Researcher: The surface this nanobody covers is a patch of strands and loops, rich in acidic side chains and with a few aromatic ones, on a restriction endonuclease domain-containing protein from Leeia.

The target sequence, possibly a single domain, is MRNPNTDILHVLERSDMIQFNGEYARPDFLYVPAEDEPSHPDDVVLEISVADDEVDFTLSELENAKPLGEGSYLLEDRGLLRCLSSAILH

The starting nanobody is EVQLVESGGGLVQPGGSLRLSCAASGVTFSDSRIGWFRQAPGKGREFVATHYDLRSVLRTNYADSVKGRFTISRDNAGNSVYLQMNSLRAEDTAVYYCLFRNLRRSLPFEQYDYWGQGTQVTVSS

Predicted structure:
Amino acid sequence: MRNPNTDILHVLERSDMIQFNGEYARPDFLYVPAEDEPSHPDDVVLEISVADDEVDFTLSELENAKPLGEGSYLLEDRGLLRCLSSAILH
Amino acid sequence: EVQLVESGGGLVQPGGSLRLSCAASGVTFSDSRIGWFRQAPGKGREFVATHYDLRSVLRTNYADSVKGRFTISRDNAGNSVYLQMNSLRAEDTAVYYCLFRNLRRSLPFEQYDYWGQGTQVTVSS
């Protein structure tokens, strides 16, 4: 059973741009487990490119994200992730 | 273009075995999820088994209802995925679908689930 914060993964599926701690980033890799598929909290499920660096996020980190509204999420000990769409940005 | 073609379905008695095949073209198995779902009449599609390669971490997942009876595998030389189904039961009767998803995103977003046409498995005495 997914926790109430798994909607960040579904928001990410619809996003084509991310801000991570104020830096624009591209989602290079995203895995969203199926509803009835076993999940592994230590799996890397999101990879983004920020200033030529790769930054990885585990399933547990994203499941524990605190929604701040308007596609923004606070990741404990990681910072702020803002999920954006090119249609919204324009 | 991703294309998936399932085969190997048929009629089998309870306790019997079948091996399903999924011939996949246009796929790269790295950073991908491939596997099997099934749909019984009047129900939604149900997860059965997946194999995925996530940053070179290989994982295999099974639904509880099939664990210990079904085994997913892949052919390293050909783009094929298999589902070995043993100790079949009447409740395993369904159309079985192969699924592929590329987990590496590209811009614009083109990350889709690709499904085959399905292959019928019927378990009946």

How do they fit together?

Modeller: With each chain numbered sequentially, not by an antibody scheme, all three CDR loops meet the target strand carrying Phe29 and Tyr31. CDR2 also reaches the target's Asp43, Glu47, Glu54 and Asp56, while the framework lies against the loop around Glu37. Every structure and every shift in binding here is computed, with no measurement to confirm it.

Researcher: Each design is compared with the incumbent, the best so far. What does p.Arg33Asn do in CDR1?

Modeller: It is predicted to be tolerated, with no gain, so the starting design stays. Asparagine rests on target Tyr31 as arginine does, but gives up the salt bridge to target Glu37. That charge pair appears dispensable.

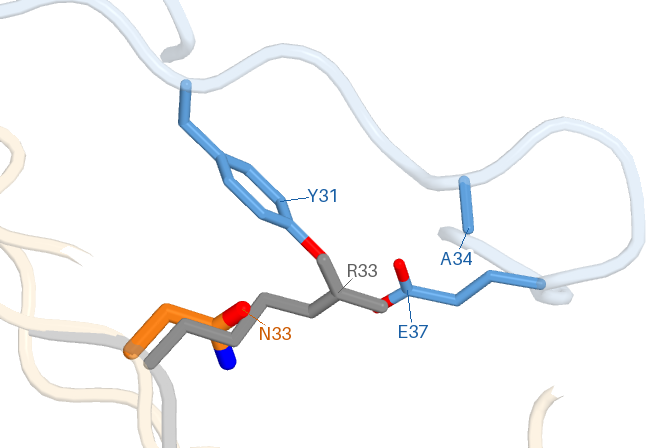
Binder p.Arg33Asn beside target Tyr31 and Glu37, with the old side chain gray, the new one orange and target residues blue. Only one of the repeated predictions is pictured each time, with dashes for its possible hydrogen bonds; a bond that most other predictions lack is treated as absent in the text.

Researcher: And p.Arg105Val in CDR3?

Modeller: It scores level with the incumbent and is not kept. Arginine's hydrogen bonds to the backbone of target Glu13 and Ser15 give way to valine packing along Pro27 to Leu30. The main-chain bond to target Asp28 survives, and the new packing may offset the polar losses.

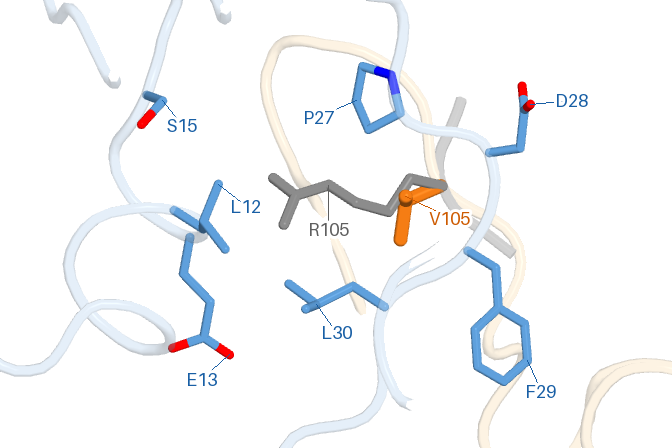
Binder p.Arg105Val near target Glu13, Ser15 and Pro27 to Leu30.

Researcher: What about p.Asp31Lys, p.Leu54Ser and p.Leu103Val, one in each CDR?

Modeller: Together they are predicted to diminish binding. All three original residues touch target Phe29, and both leucines also cover Tyr31. Thinning that nonpolar cover could be the cost, but the variant has no reliable placement and the mutations cannot be judged separately.

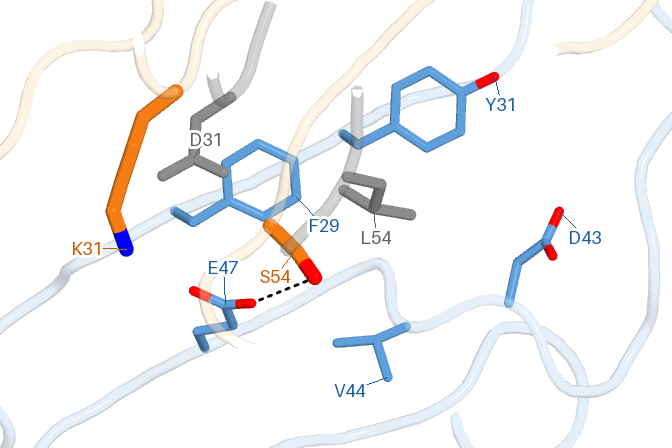
Binder p.Leu54Ser and p.Asp31Lys with target Phe29, Tyr31 and Asp43.

Researcher: Suppose CDR2 takes p.Tyr52Pro, p.Arg55Ala and p.Arg59Pro.

Modeller: That design is inferior by the score, and its pose is uncertain. In the incumbent, binder Tyr52 and Arg59 engage target Asp43, and binder Arg55 pairs with target Glu47, Glu54 and Asp56. The replacements cannot make those side-chain bonds, and the prolines may also distort the loop.

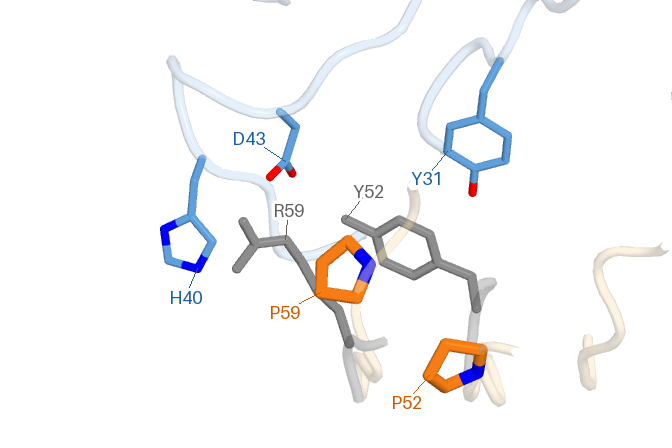
Binder p.Arg59Pro and p.Tyr52Pro with target Tyr31, His40 and Asp43.

Researcher: How does p.Tyr52Asn fare with p.Leu103Gly?

Modeller: The modelled interface is about as good as before, so the incumbent stands. Binder Asn52 loses steady contact with target Tyr31 and Asp43, and Gly103 only grazes target Phe29 and Leu30. New contacts, including a salt bridge from binder Arg101 to target Asp36, may compensate. Neither large side chain seems essential.

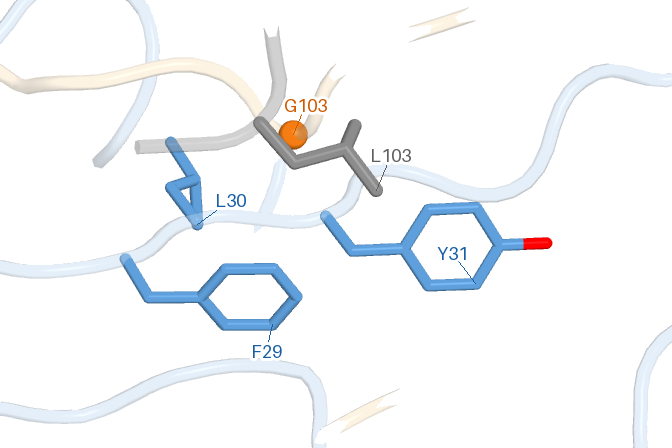
Binder p.Leu103Gly beside target Phe29, Leu30 and Tyr31.

Researcher: What happens with p.Arg55Glu alone?

Modeller: It is predicted to be damaging. Arginine sits among the carboxylates of target Glu47, Glu54 and Asp56, where glutamate would probably turn attraction into repulsion. No dependable pose emerges to show this, but it fits the decline of the design containing alanine here.

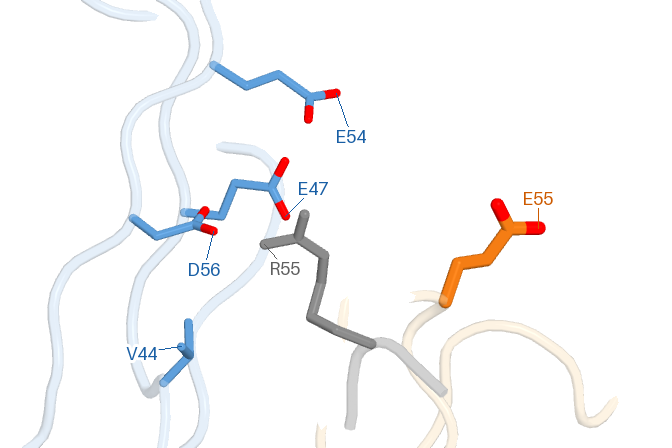
Binder p.Arg55Glu with target Glu47, Glu54 and Asp56.

Researcher: And p.Arg105Gly with p.Tyr112Arg, both in CDR3?

Modeller: The pair is predicted to boost binding and becomes the incumbent. Gly105 keeps only the main-chain bond to target Asp28, while binder Arg104 gains packing on target Phe29 and binder Phe47 on target Ala34. Position 112 has no lasting contact before or after. Glycine may let the loop settle, or the relocated charge may suit an acidic target.

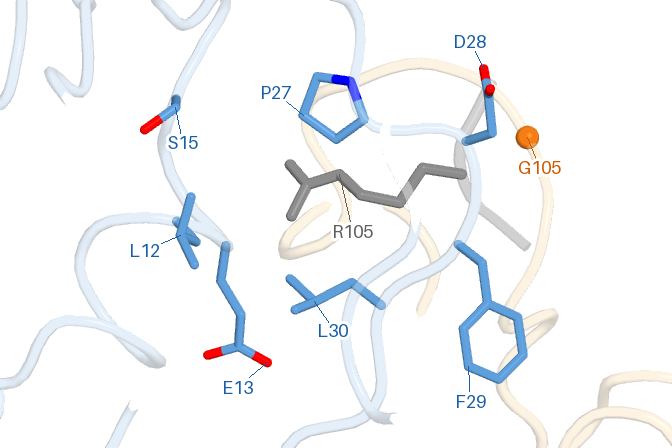
Binder p.Arg105Gly with target Glu13, Ser15, Asp28 and Leu30.

Researcher: From there, what does p.Arg104Gln do?

Modeller: It scores far below the incumbent, with no trustworthy pose. Binder Arg104 lies on target Phe29 and forms a salt bridge with Glu47. Glutamine is shorter and neutral, so reach, charge or both probably matter.

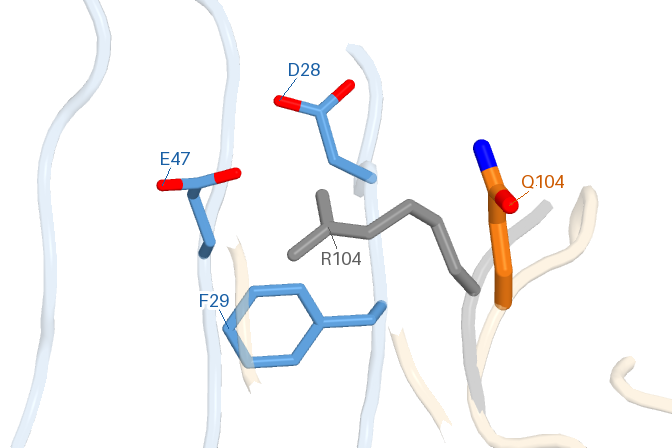
Binder p.Arg104Gln with target Asp28, Phe29 and Glu47.

Researcher: What about p.Arg104His alongside p.Tyr52Pro and p.Ser106Gly?

Modeller: The modelled interface deteriorates sharply, and the binder cannot be placed with confidence. The original Tyr52 rests on target Tyr31, and Ser106 only brushes target Pro27. Mostly uncharged histidine is a poor substitute for arginine, which echoes the glutamine result, though the other mutations may share the blame.

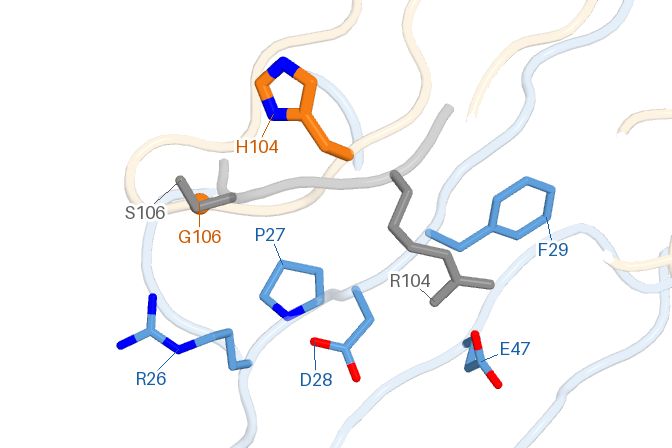
Binder p.Arg104His and p.Ser106Gly near target Pro27, Phe29 and Glu47.

Researcher: How about p.Asp31Asn with p.Gly105Phe?

Modeller: That combination is inferior by the score. Binder Asp31 touches target Phe29, and Gly105 bonds to the backbone of target Asp28. One mutation removes a charge and the other adds bulk, but without a credible pose the contacts cannot say which matters.

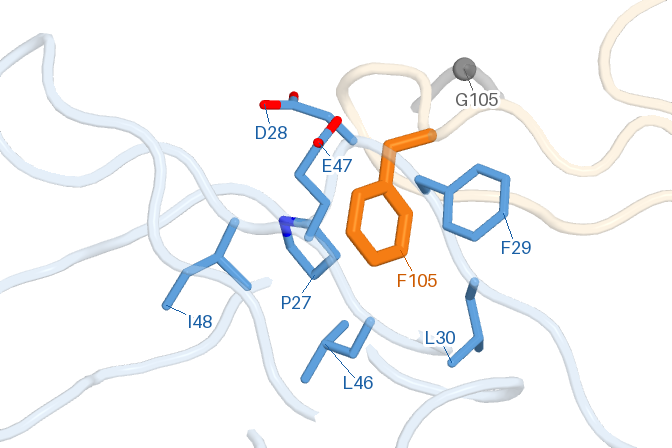
Binder p.Gly105Phe, with the variant laid onto the earlier design's pose, near target Pro27, Phe29, Leu30 and Leu46.

Researcher: And p.Gly105Phe by itself?

Modeller: It is predicted to diminish binding greatly, again with no settled pose. Where glycine offers only backbone to target Asp28, a rigid ring may be hard to accommodate in this version of the binder.

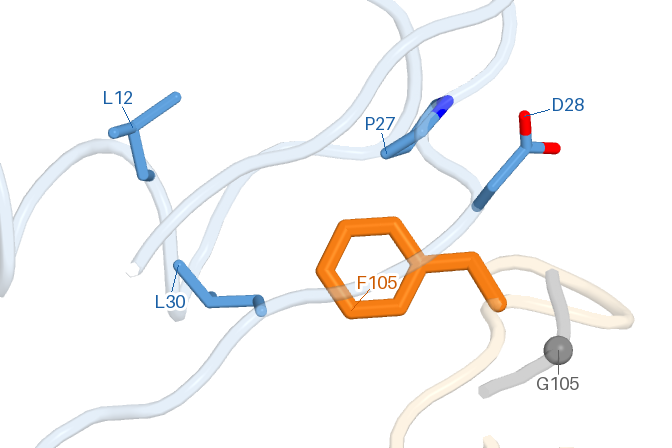
Binder p.Gly105Phe with target Leu12, Pro27, Asp28 and Leu30.

Researcher: What does p.Gly105Lys give?

Modeller: It scores below the incumbent, and its placement is unresolved. Lysine is flexible and positive, yet nearness to target Asp28 does not seem enough to make it useful. Glycine's contact there is through the backbone and needs no charge.

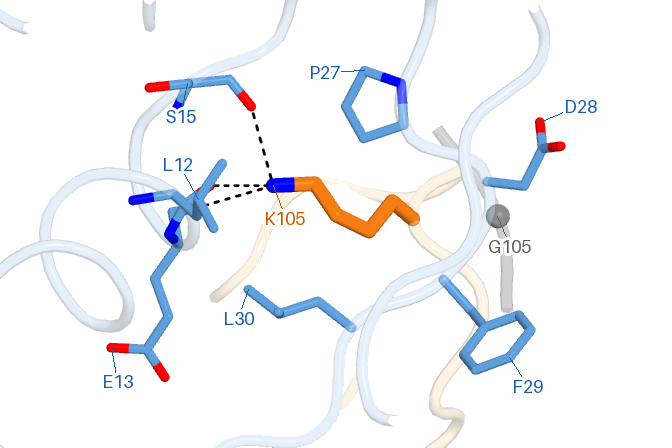
Binder p.Gly105Lys near target Glu13, Ser15, Asp28 and Leu30.

Researcher: And returning to the original residue with p.Gly105Arg?

Modeller: That is predicted to be damaging. Arginine keeps the bond to target Asp28 and adds hydrogen bonds to the backbone of Leu12 and Ser15, but binder Leu107 and Pro108 lose their packing on the target. It may gain contacts at its neighbours' expense. With Arg112 held constant, this comparison shows that glycine itself is favored over arginine.

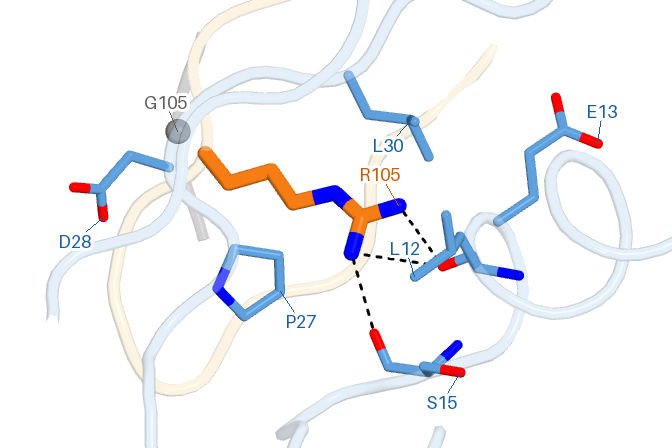
Binder p.Gly105Arg with target Leu12, Ser15, Pro27 and Asp28.

Researcher: What comes of p.Arg33Ala, p.Val57Gly and p.Gly105Phe together?

Modeller: This design is superior by the score and takes over as incumbent. The pose shifts, and Phe105 nestles among target Ile18, Pro27, Phe29, Leu30 and Leu46, a nonpolar site suited to a ring, though its main-chain bond to Asp28 is lost. Ala33 keeps contact with target Tyr31 without the Glu37 salt bridge, and position 57 in CDR2 has no stable contact either way. Since phenylalanine alone scores so poorly, one or both smaller residues probably allow the pose that accommodates it.

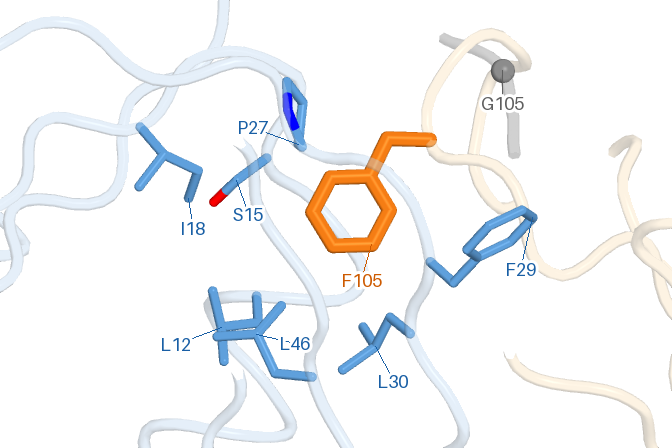
Binder p.Gly105Phe, with the old binder laid onto the new pose, among target Ile18, Pro27, Phe29, Leu30 and Leu46.

Researcher: On that background, what about p.Ala33Gly with p.Thr50Arg?

Modeller: They are predicted to be highly damaging. Gly33 loses alanine's contact with target Tyr31. Arg50, in CDR2, retains threonine's hydrogen bond to that tyrosine, packs against it and adds a salt bridge to target Glu37, while binder Phe47 leaves target Ala34. The contacts do not explain so large a drop.

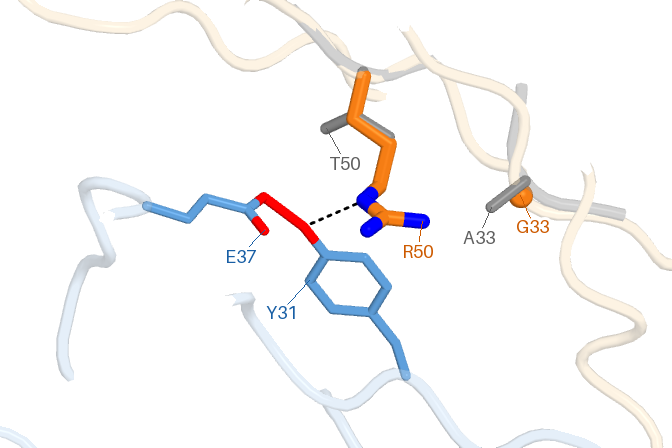
Binder p.Thr50Arg and p.Ala33Gly with target Tyr31 and Glu37.

Researcher: And p.Ser56Asp in CDR2?

Modeller: The modelled interface deteriorates. Serine touches target Val44 and hydrogen-bonds to Glu47 through both backbone and side chain, whereas aspartate holds no steady contact. Repulsion from that glutamate is a likely reason.

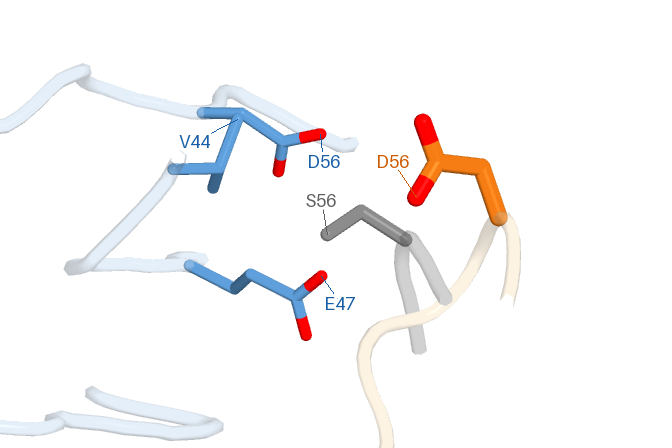
Binder p.Ser56Asp with target Val44, Glu47 and Asp56.

Researcher: What does p.Asp31Asn do on its own?

Modeller: It is predicted to be advantageous and is carried forward. Asparagine packs on target Phe29 just as aspartate does, but without a negative charge near an acidic surface, which may explain the gain. Binder Phe105 also recovers the main-chain bond to target Asp28, and Leu103 gains packing on target Leu30, although binder Thr50 loses its bond to target Tyr31.

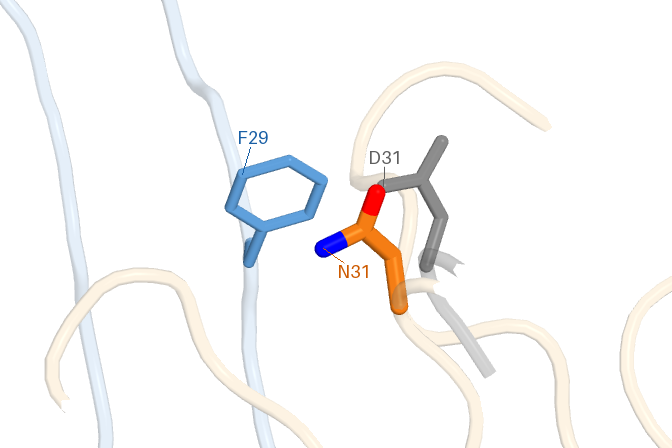
Binder p.Asp31Asn beside target Phe29.

Researcher: How about p.Leu58Gly in CDR2 with p.Asp113Glu in CDR3?

Modeller: The pair leaves predicted binding essentially unchanged and is not adopted. Neither position holds on to the target before or after, which fits the indifference.

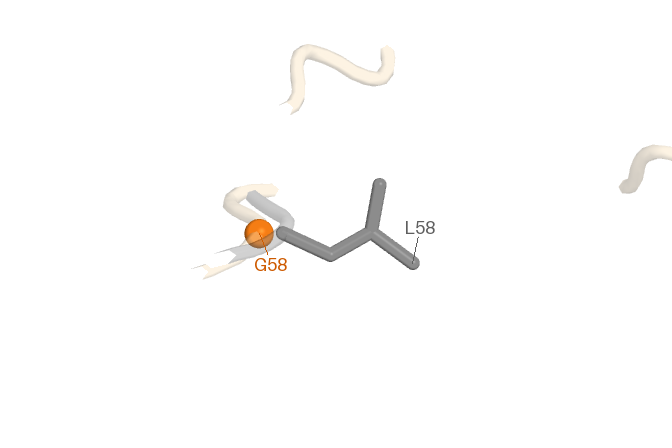
Binder p.Leu58Gly, with no target residue close enough to be drawn.

Researcher: Which design is best overall?

Modeller: The one carrying p.Asp31Asn, p.Arg33Ala, p.Val57Gly, p.Gly105Phe and p.Tyr112Arg. It scores far above the start, with moderate confidence in the predicted interface.

Its sequence is EVQLVESGGGLVQPGGSLRLSCAASGVTFSNSAIGWFRQAPGKGREFVATHYDLRSGLRTNYADSVKGRFTISRDNAGNSVYLQMNSLRAEDTAVYYCLFRNLRFSLPFEQRDYWGQGTQVTVSS

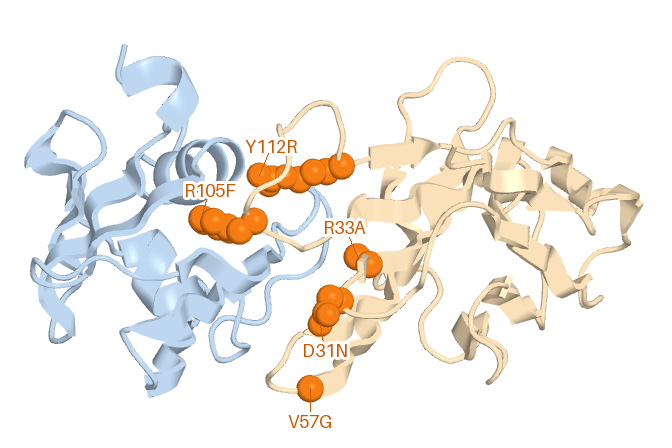
The whole final complex, with the target pale blue, the binder pale orange and side chains that differ from the start as orange spheres.

Researcher: What does this target want from a binder?

Modeller: The predictions favor nonpolar cover over the target strand from Pro27 to Tyr31, with positive or neutral polar residues facing the surrounding acids. Binder Leu103 and Phe105 pack on that strand and bond to its backbone, while neutral Asn31 and small Ala33 rest on target Phe29 and Tyr31. The ring at 105 is favored only in the company of Ala33 and Gly57. Without them, glycine does better than phenylalanine, lysine or arginine.

In CDR2, the predictions favor arginine at 55, which ends up paired with target Asp28, Glu54 and Asp56, and serine at 56 for hydrogen bonding to target Glu47. Arginine is also preferred at 104 in the earlier pose, though in the best design it lies on target Phe29 without its salt bridge. Binder Arg59 pairs with target Asp43, and framework Phe47 and Asn61 hold the loop around target Glu37, but none of these three is tested alone.

The things to avoid are acidic side chains at binder positions 31, 55 and 56, glutamine in place of Arg104, and the assumption that an extra salt bridge or hydrogen bond will by itself improve predicted binding.